Tuning a nanobody against a VOC domain protein

The nanobody covers a surface built largely from beta strands and their neighboring loops on a VOC domain-containing protein from Actinoplanes sp. TBRC 11911. Aromatic and aliphatic side chains lie there among charged ones.

Target sequence: MQILRTLVRIVVDSLDDSLPLFEDLTDTTGIRFPYREWQIGIAQDFLLVQIPAGTGPAWVIQALCVVDELSETLQTLTDGGAEILRGPTDVPSGRNIIARHSDGMVIEYLLPNADMAKLLQTAG

Starting nanobody: EVQLVESGGGLVQPGGSLRLSCTTSTSISSFDLMGWYRQAPGKQRELVASITSSGSTKYADSMKGRFTISRDNARNTVFLEMNNLTTEDTAVYYCNAKRYLEFGLYLEYWGQGTQVTVSS

Predicted structure:
Amino acid sequence: MQILRTLVRIVVDSLDDSLPLFEDLTDTTGIRFPYREWQIGIAQDFLLVQIPAGTGPAWVIQALCVVDELSETLQTLTDGGAEILRGPTDVPSGRNIIARHSDGMVIEYLLPNADMAKLLQTAG
Amino acid sequence: EVQLVESGGGLVQPGGSLRLSCTTSTSISSFDLMGWYRQAPGKQRELVASITSSGSTKYADSMKGRFTISRDNARNTVFLEMNNLTTEDTAVYYCNAKRYLEFGLYLEYWGQGTQVTVSS
């Protein structure tokens, strides 16, 4: 198994305000798309999630790791003592695992489907 | 509409025991993580214990050995058995449930809380 990309998750009040900064910092053209009631932005390795101010507590999910498969990923996580909070399970962008690591760090591991993989290549 | 209802709180003497219950209005198997938090006056809400849908448990260090979290899927209920209580355990206890989604997002639900008072 390989981690192909690691996206840093950033919670923002407004993608209109925030996404251009990260596009400038990375010298890329980012993408945005809806996900349920939220808006998602991606510029290179930055994953921006628009959450209305005052509605969300502090999040412990720090990163999204794009992987090339989940079976060995799951085994590596469990052998390393990580707690599997969810998955492997099907999601609109592919399949994912949500794991809580020993220091309380929560990381999402995504095996993207073809549509999501194409989207990620476009952003980055 | 998801609702979490706590019960089982009350007044108990030091060294006593209580069992808290949290009943969900939907199937408990639809949540990835359930747990108990507590908040004493003037303090931040803190994790007491959590349990995953597969039954894996986690406890705050100060609660190890005294508290036991469990689940009963048929009753849509999560329990917290609290033993050897001290006055430091006095707090409002809240049930919490999470369903993880994508992109670091999750749905989170809280109960209204149940008061536990440990006093002689």

None of these nanobodies has been made or assayed, and all structures and binding effects are predictions. Numbering is sequential along each chain and follows no antibody scheme. Each round compares one nanobody mutation with the parent sequence, the best design so far.

Round 1 makes L101D in CDR3, and the design ranks far lower. The leucine rests against target Y35, R36 and W38, with a backbone hydrogen bond to target N96. With aspartate, no reliable binding pose emerges, probably because a short, charged side chain is costly to bury beside aromatic rings.

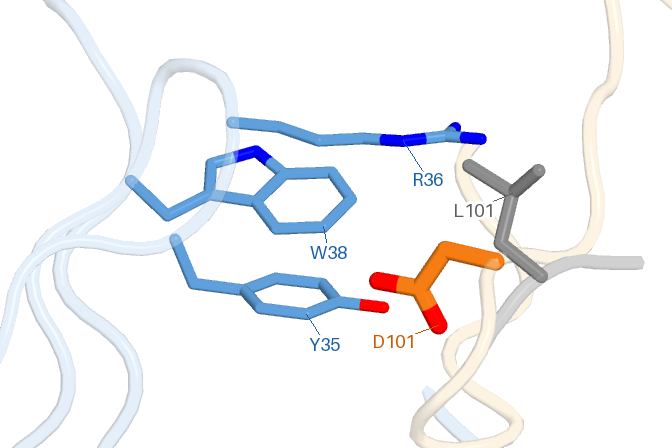
L101D, with the old side chain in gray, the new one in orange, and target Y35, R36 and W38 in blue. Only one of the repeated predictions is pictured each time, with dashes for its possible hydrogen bonds; only those that persist from model to model count as bonds in the text.

In round 2, K98V in CDR3 leaves the ranking about level. The lysine has no stable partner on the target, whereas valine touches target P57. Nanobody L33 gains contacts with the same loop, but others disappear, including nanobody Y106 against target W59. Gains and losses may cancel, and the parent sequence stays.

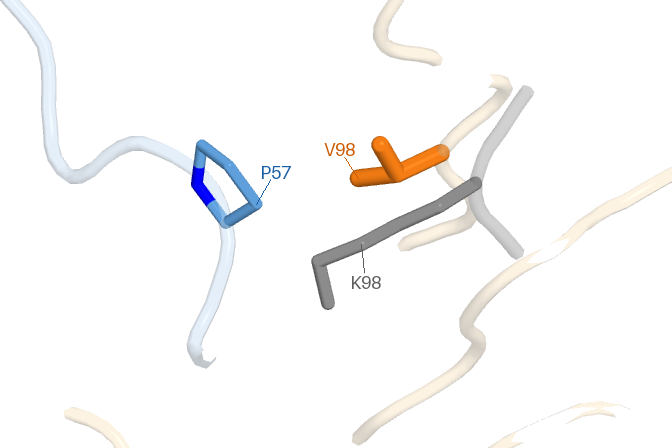
K98V beside target P57.

G104L, in round 3, makes the nanobody far less likely to bind, by the model. This CDR3 glycine hydrogen-bonds through its backbone to target E108, and the leucine variant finds no convincing placement. The loop may need glycine's flexibility, or may lack room for a side chain.

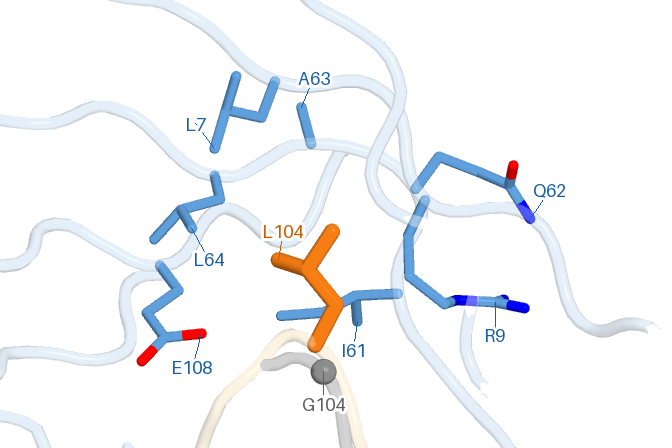
G104L with nearby target residues, including R9, L64 and E108.

Round 4 tries F103I in CDR3, which ranks far lower. The phenylalanine nestles among target F33, Y35, I40, L47, L64 and M116. Of these, isoleucine keeps only Y35, touching target W38 and V49 instead, and CDR2 loses its contacts with target E83. A branched side chain seems a poor substitute for a flat ring in this pocket.

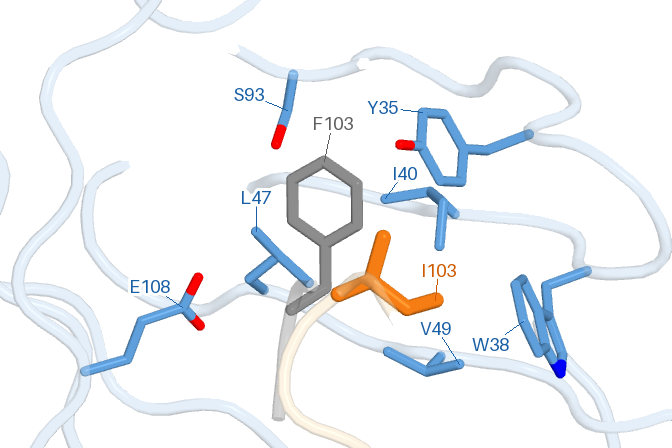
F103I among target Y35, W38, I40, L47 and V49.

With F103Y in round 5, the design ranks about the same. Tyrosine retains most of the pocket contacts and the backbone hydrogen bond to target E108, adding one to target R9. This suggests that the ring matters while the hydroxyl brings no net benefit. Phenylalanine stays.

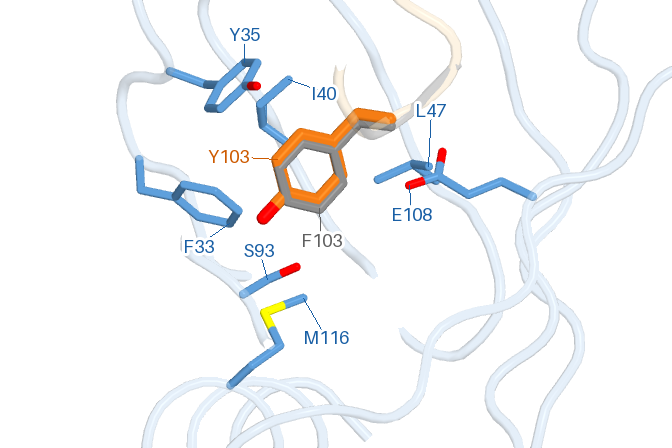
F103Y among target F33, Y35, I40, L47 and M116.

Round 6 introduces Y100S in CDR3, and the model finds binding much less likely. The tyrosine lies across target I61, L85, R86 and I98, while the serine variant has no dependable pose. Serine is presumably too small and polar to cover this mostly hydrophobic patch.

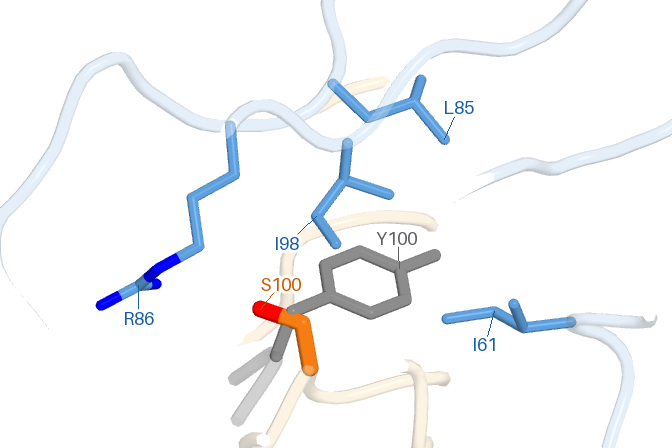
Y100S facing target I61, L85, R86 and I98.

L101F ranks lower in round 7. Like leucine, phenylalanine touches target Y35, R36 and W38, but the backbone hydrogen bond to target N96 is gone. Read alongside the heavier penalty for aspartate, this points to a need for a hydrophobic side chain of about leucine's size.

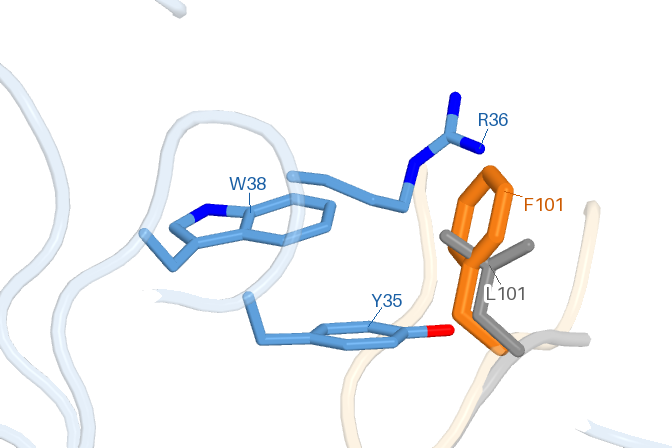
L101F next to target Y35, R36 and W38.

In round 8, E102S in CDR3 also ranks lower. The glutamate hydrogen-bonds to target Y35 and S93 and leans on target V91, though it sits near the like charge of target E108. Serine removes that repulsion and bonds to target E108, yet loses the V91 contact, and nanobody Y100 and L101 shed some packing. Relieving a charge conflict apparently does not repay those losses.

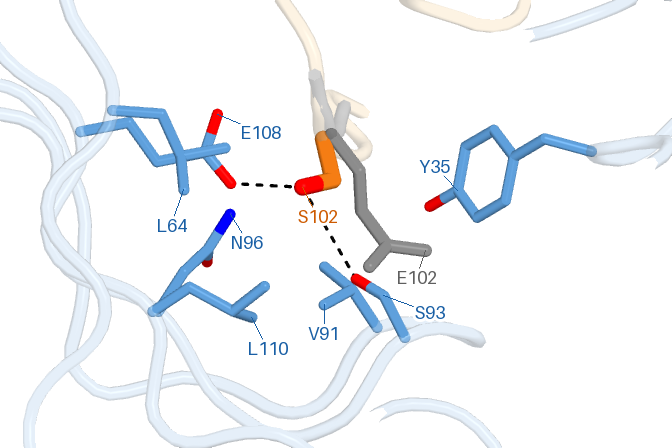
E102S with target Y35, V91, S93 and E108.

Round 9 brings L105W to CDR3 and ranks far below the parent sequence. Leucine fits against target Y35, W38, V49 and I51; with tryptophan, the nanobody cannot be placed with confidence. Both residues are hydrophobic, so excess bulk is the likely cause.

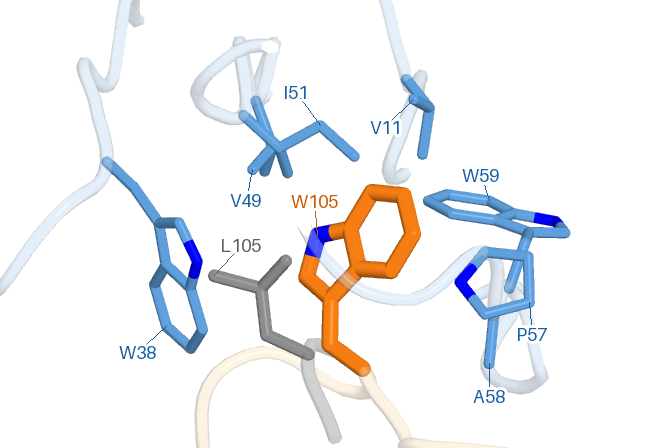
L105W near target W38, V49, I51 and W59.

By the model, E102I in round 10 is much less likely to bind. Isoleucine cannot make the glutamate's side-chain hydrogen bonds to target Y35 and S93, and no settled pose appears. Since serine keeps polar contacts and costs less, hydrogen bonding seems important here.

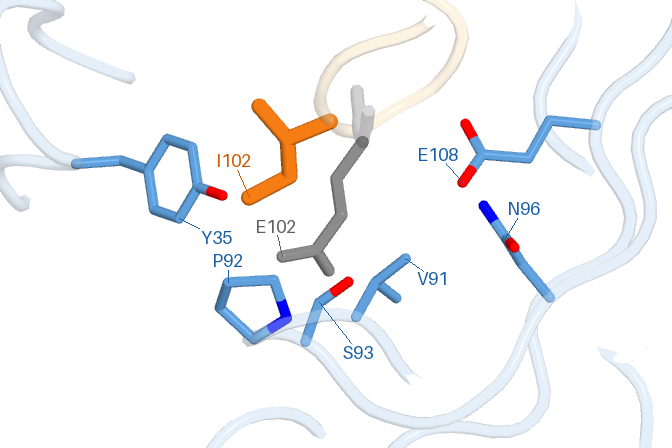
E102I with target Y35, V91, S93 and E108.

Round 11 makes S50I in CDR2, and the design ranks higher. Serine only grazes target R100, whereas isoleucine sits against target A58 and W59. Nanobody L33 and T52 now meet that tryptophan too, although nanobody Y106 leaves it. The gain plausibly comes from a small hydrophobic cluster forming around the target loop. S50I joins the parent sequence.

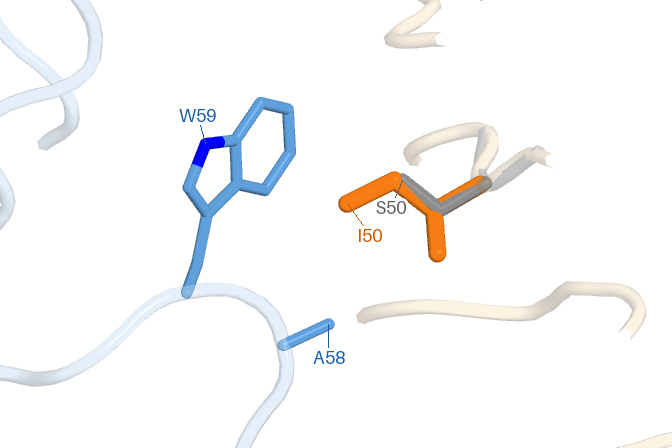
S50I beside target A58 and W59, with the old nanobody laid onto the new pose.

In round 12, S56K in CDR2 ranks lower than this new parent sequence. The serine hydrogen-bonds to target E83, while lysine merely lies against it and forms no salt bridge. A short, well-placed hydroxyl seems to be worth more here than an opposite charge on a long, flexible chain.

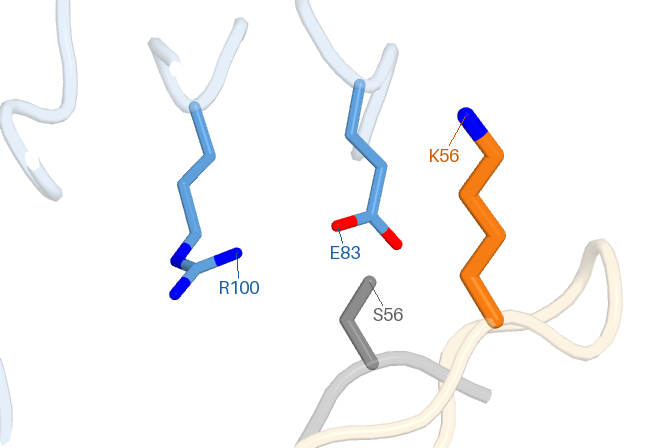
S56K near target E83 and R100.

S54D, also in CDR2, ranks far lower in round 13. In the parent sequence, this serine likewise hydrogen-bonds to target E83. Aspartate loses that bond and only brushes target I84, probably because its carboxylate cannot donate a hydrogen bond and is repelled by the glutamate.

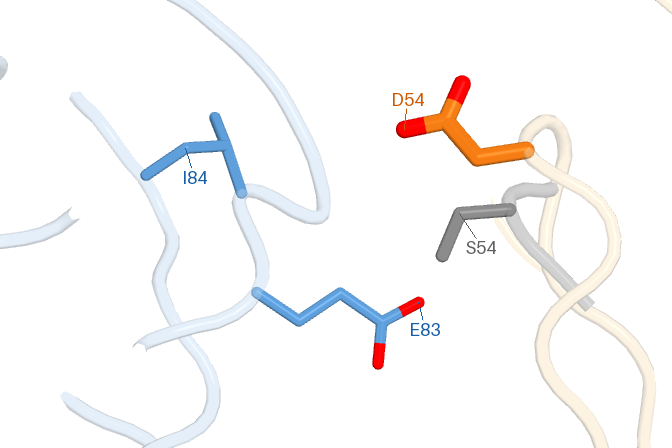
S54D near target E83 and I84.

Round 14 tries K98A, which the model finds more likely to bind. In the current parent sequence the lysine touches target P57, while alanine makes no lasting contact, so the contacts do not explain the gain. Valine was tried before S50I was present, which prevents a direct comparison. K98A is carried forward.

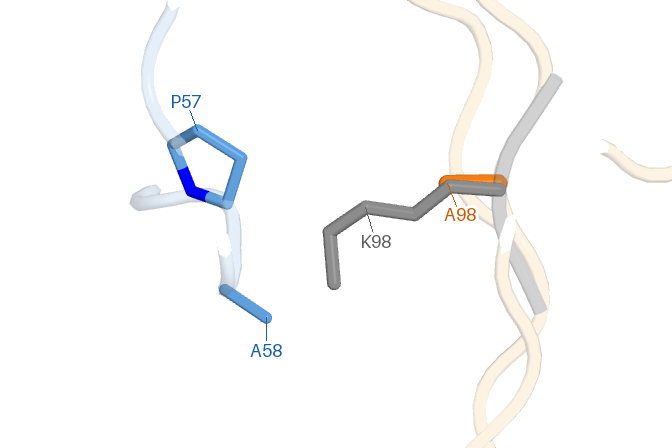
K98A beside target P57 and A58.

With F103Q in round 15, the ranking falls far lower. The phenylalanine contacts target F33, Y35, L47, L64 and M116, and the glutamine variant yields no trustworthy pose. A polar amide probably suits this pocket poorly; of the replacements tried, only aromatic tyrosine holds level.

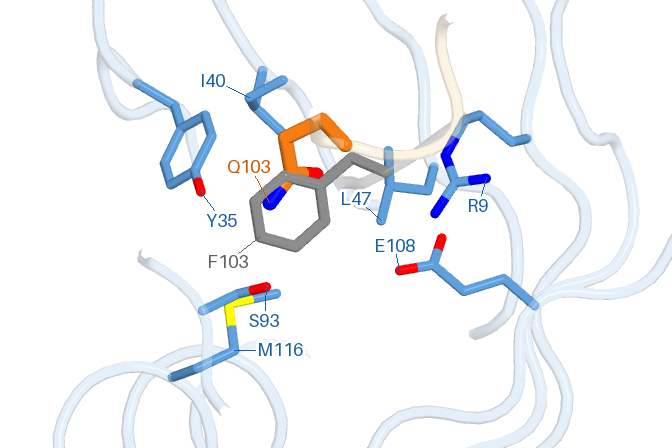
F103Q among target Y35, I40, L47 and M116.

Round 16 places K58W in CDR2, and it ranks higher. Both side chains touch target W59, but tryptophan offers a broad aromatic face that may fit more snugly. Nanobody Y106 also gains hydrogen bonds to target T55, while nanobody T52 loses touch with target L85. The mutation is kept.

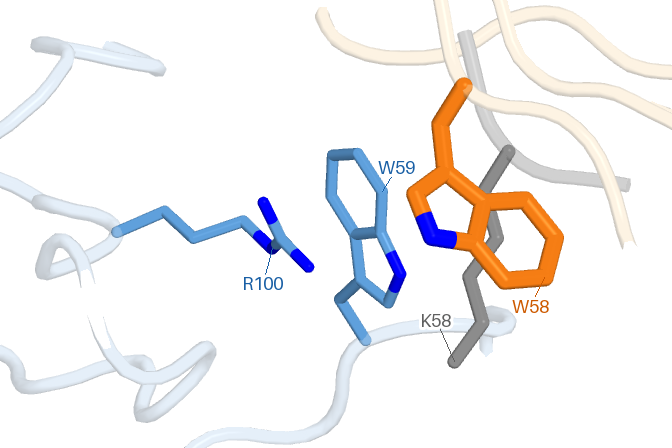
K58W with target W59 and R100.

The best design overall carries S50I/K58W/K98A. It ranks far higher than the starting nanobody, and its interface is predicted with confidence.

Final nanobody: EVQLVESGGGLVQPGGSLRLSCTTSTSISSFDLMGWYRQAPGKQRELVAIITSSGSTWYADSMKGRFTISRDNARNTVFLEMNNLTTEDTAVYYCNAARYLEFGLYLEYWGQGTQVTVSS

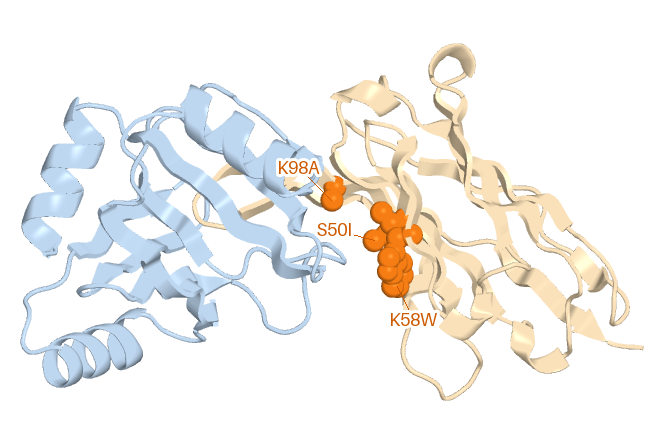
The whole final complex, with the target in pale blue, the nanobody in pale orange, and side chains that differ from the start as orange spheres.

The predictions favor a binder whose CDR3 closely matches the target's hydrophobic surface. That means a large side chain such as tyrosine at nanobody position 100, leucines at 101 and 105, an aromatic ring at 103 and glycine at 104. Position 102 does best with hydrogen-bonding glutamate, despite the acidic target residue nearby.

In CDR2, the predictions favor small hydrogen-bond donors at 54 and 56 facing target E83, with isoleucine at 50 and tryptophan at 58 against target W59. With that isoleucine present, alanine is preferred to lysine at nanobody position 98. The changes to avoid are polar or charged residues at the hydrophobic CDR3 positions, extra bulk at 101, 104 or 105, a nonpolar residue at 102, loss of the ring at 103, and charged replacements for the serines that face target E83.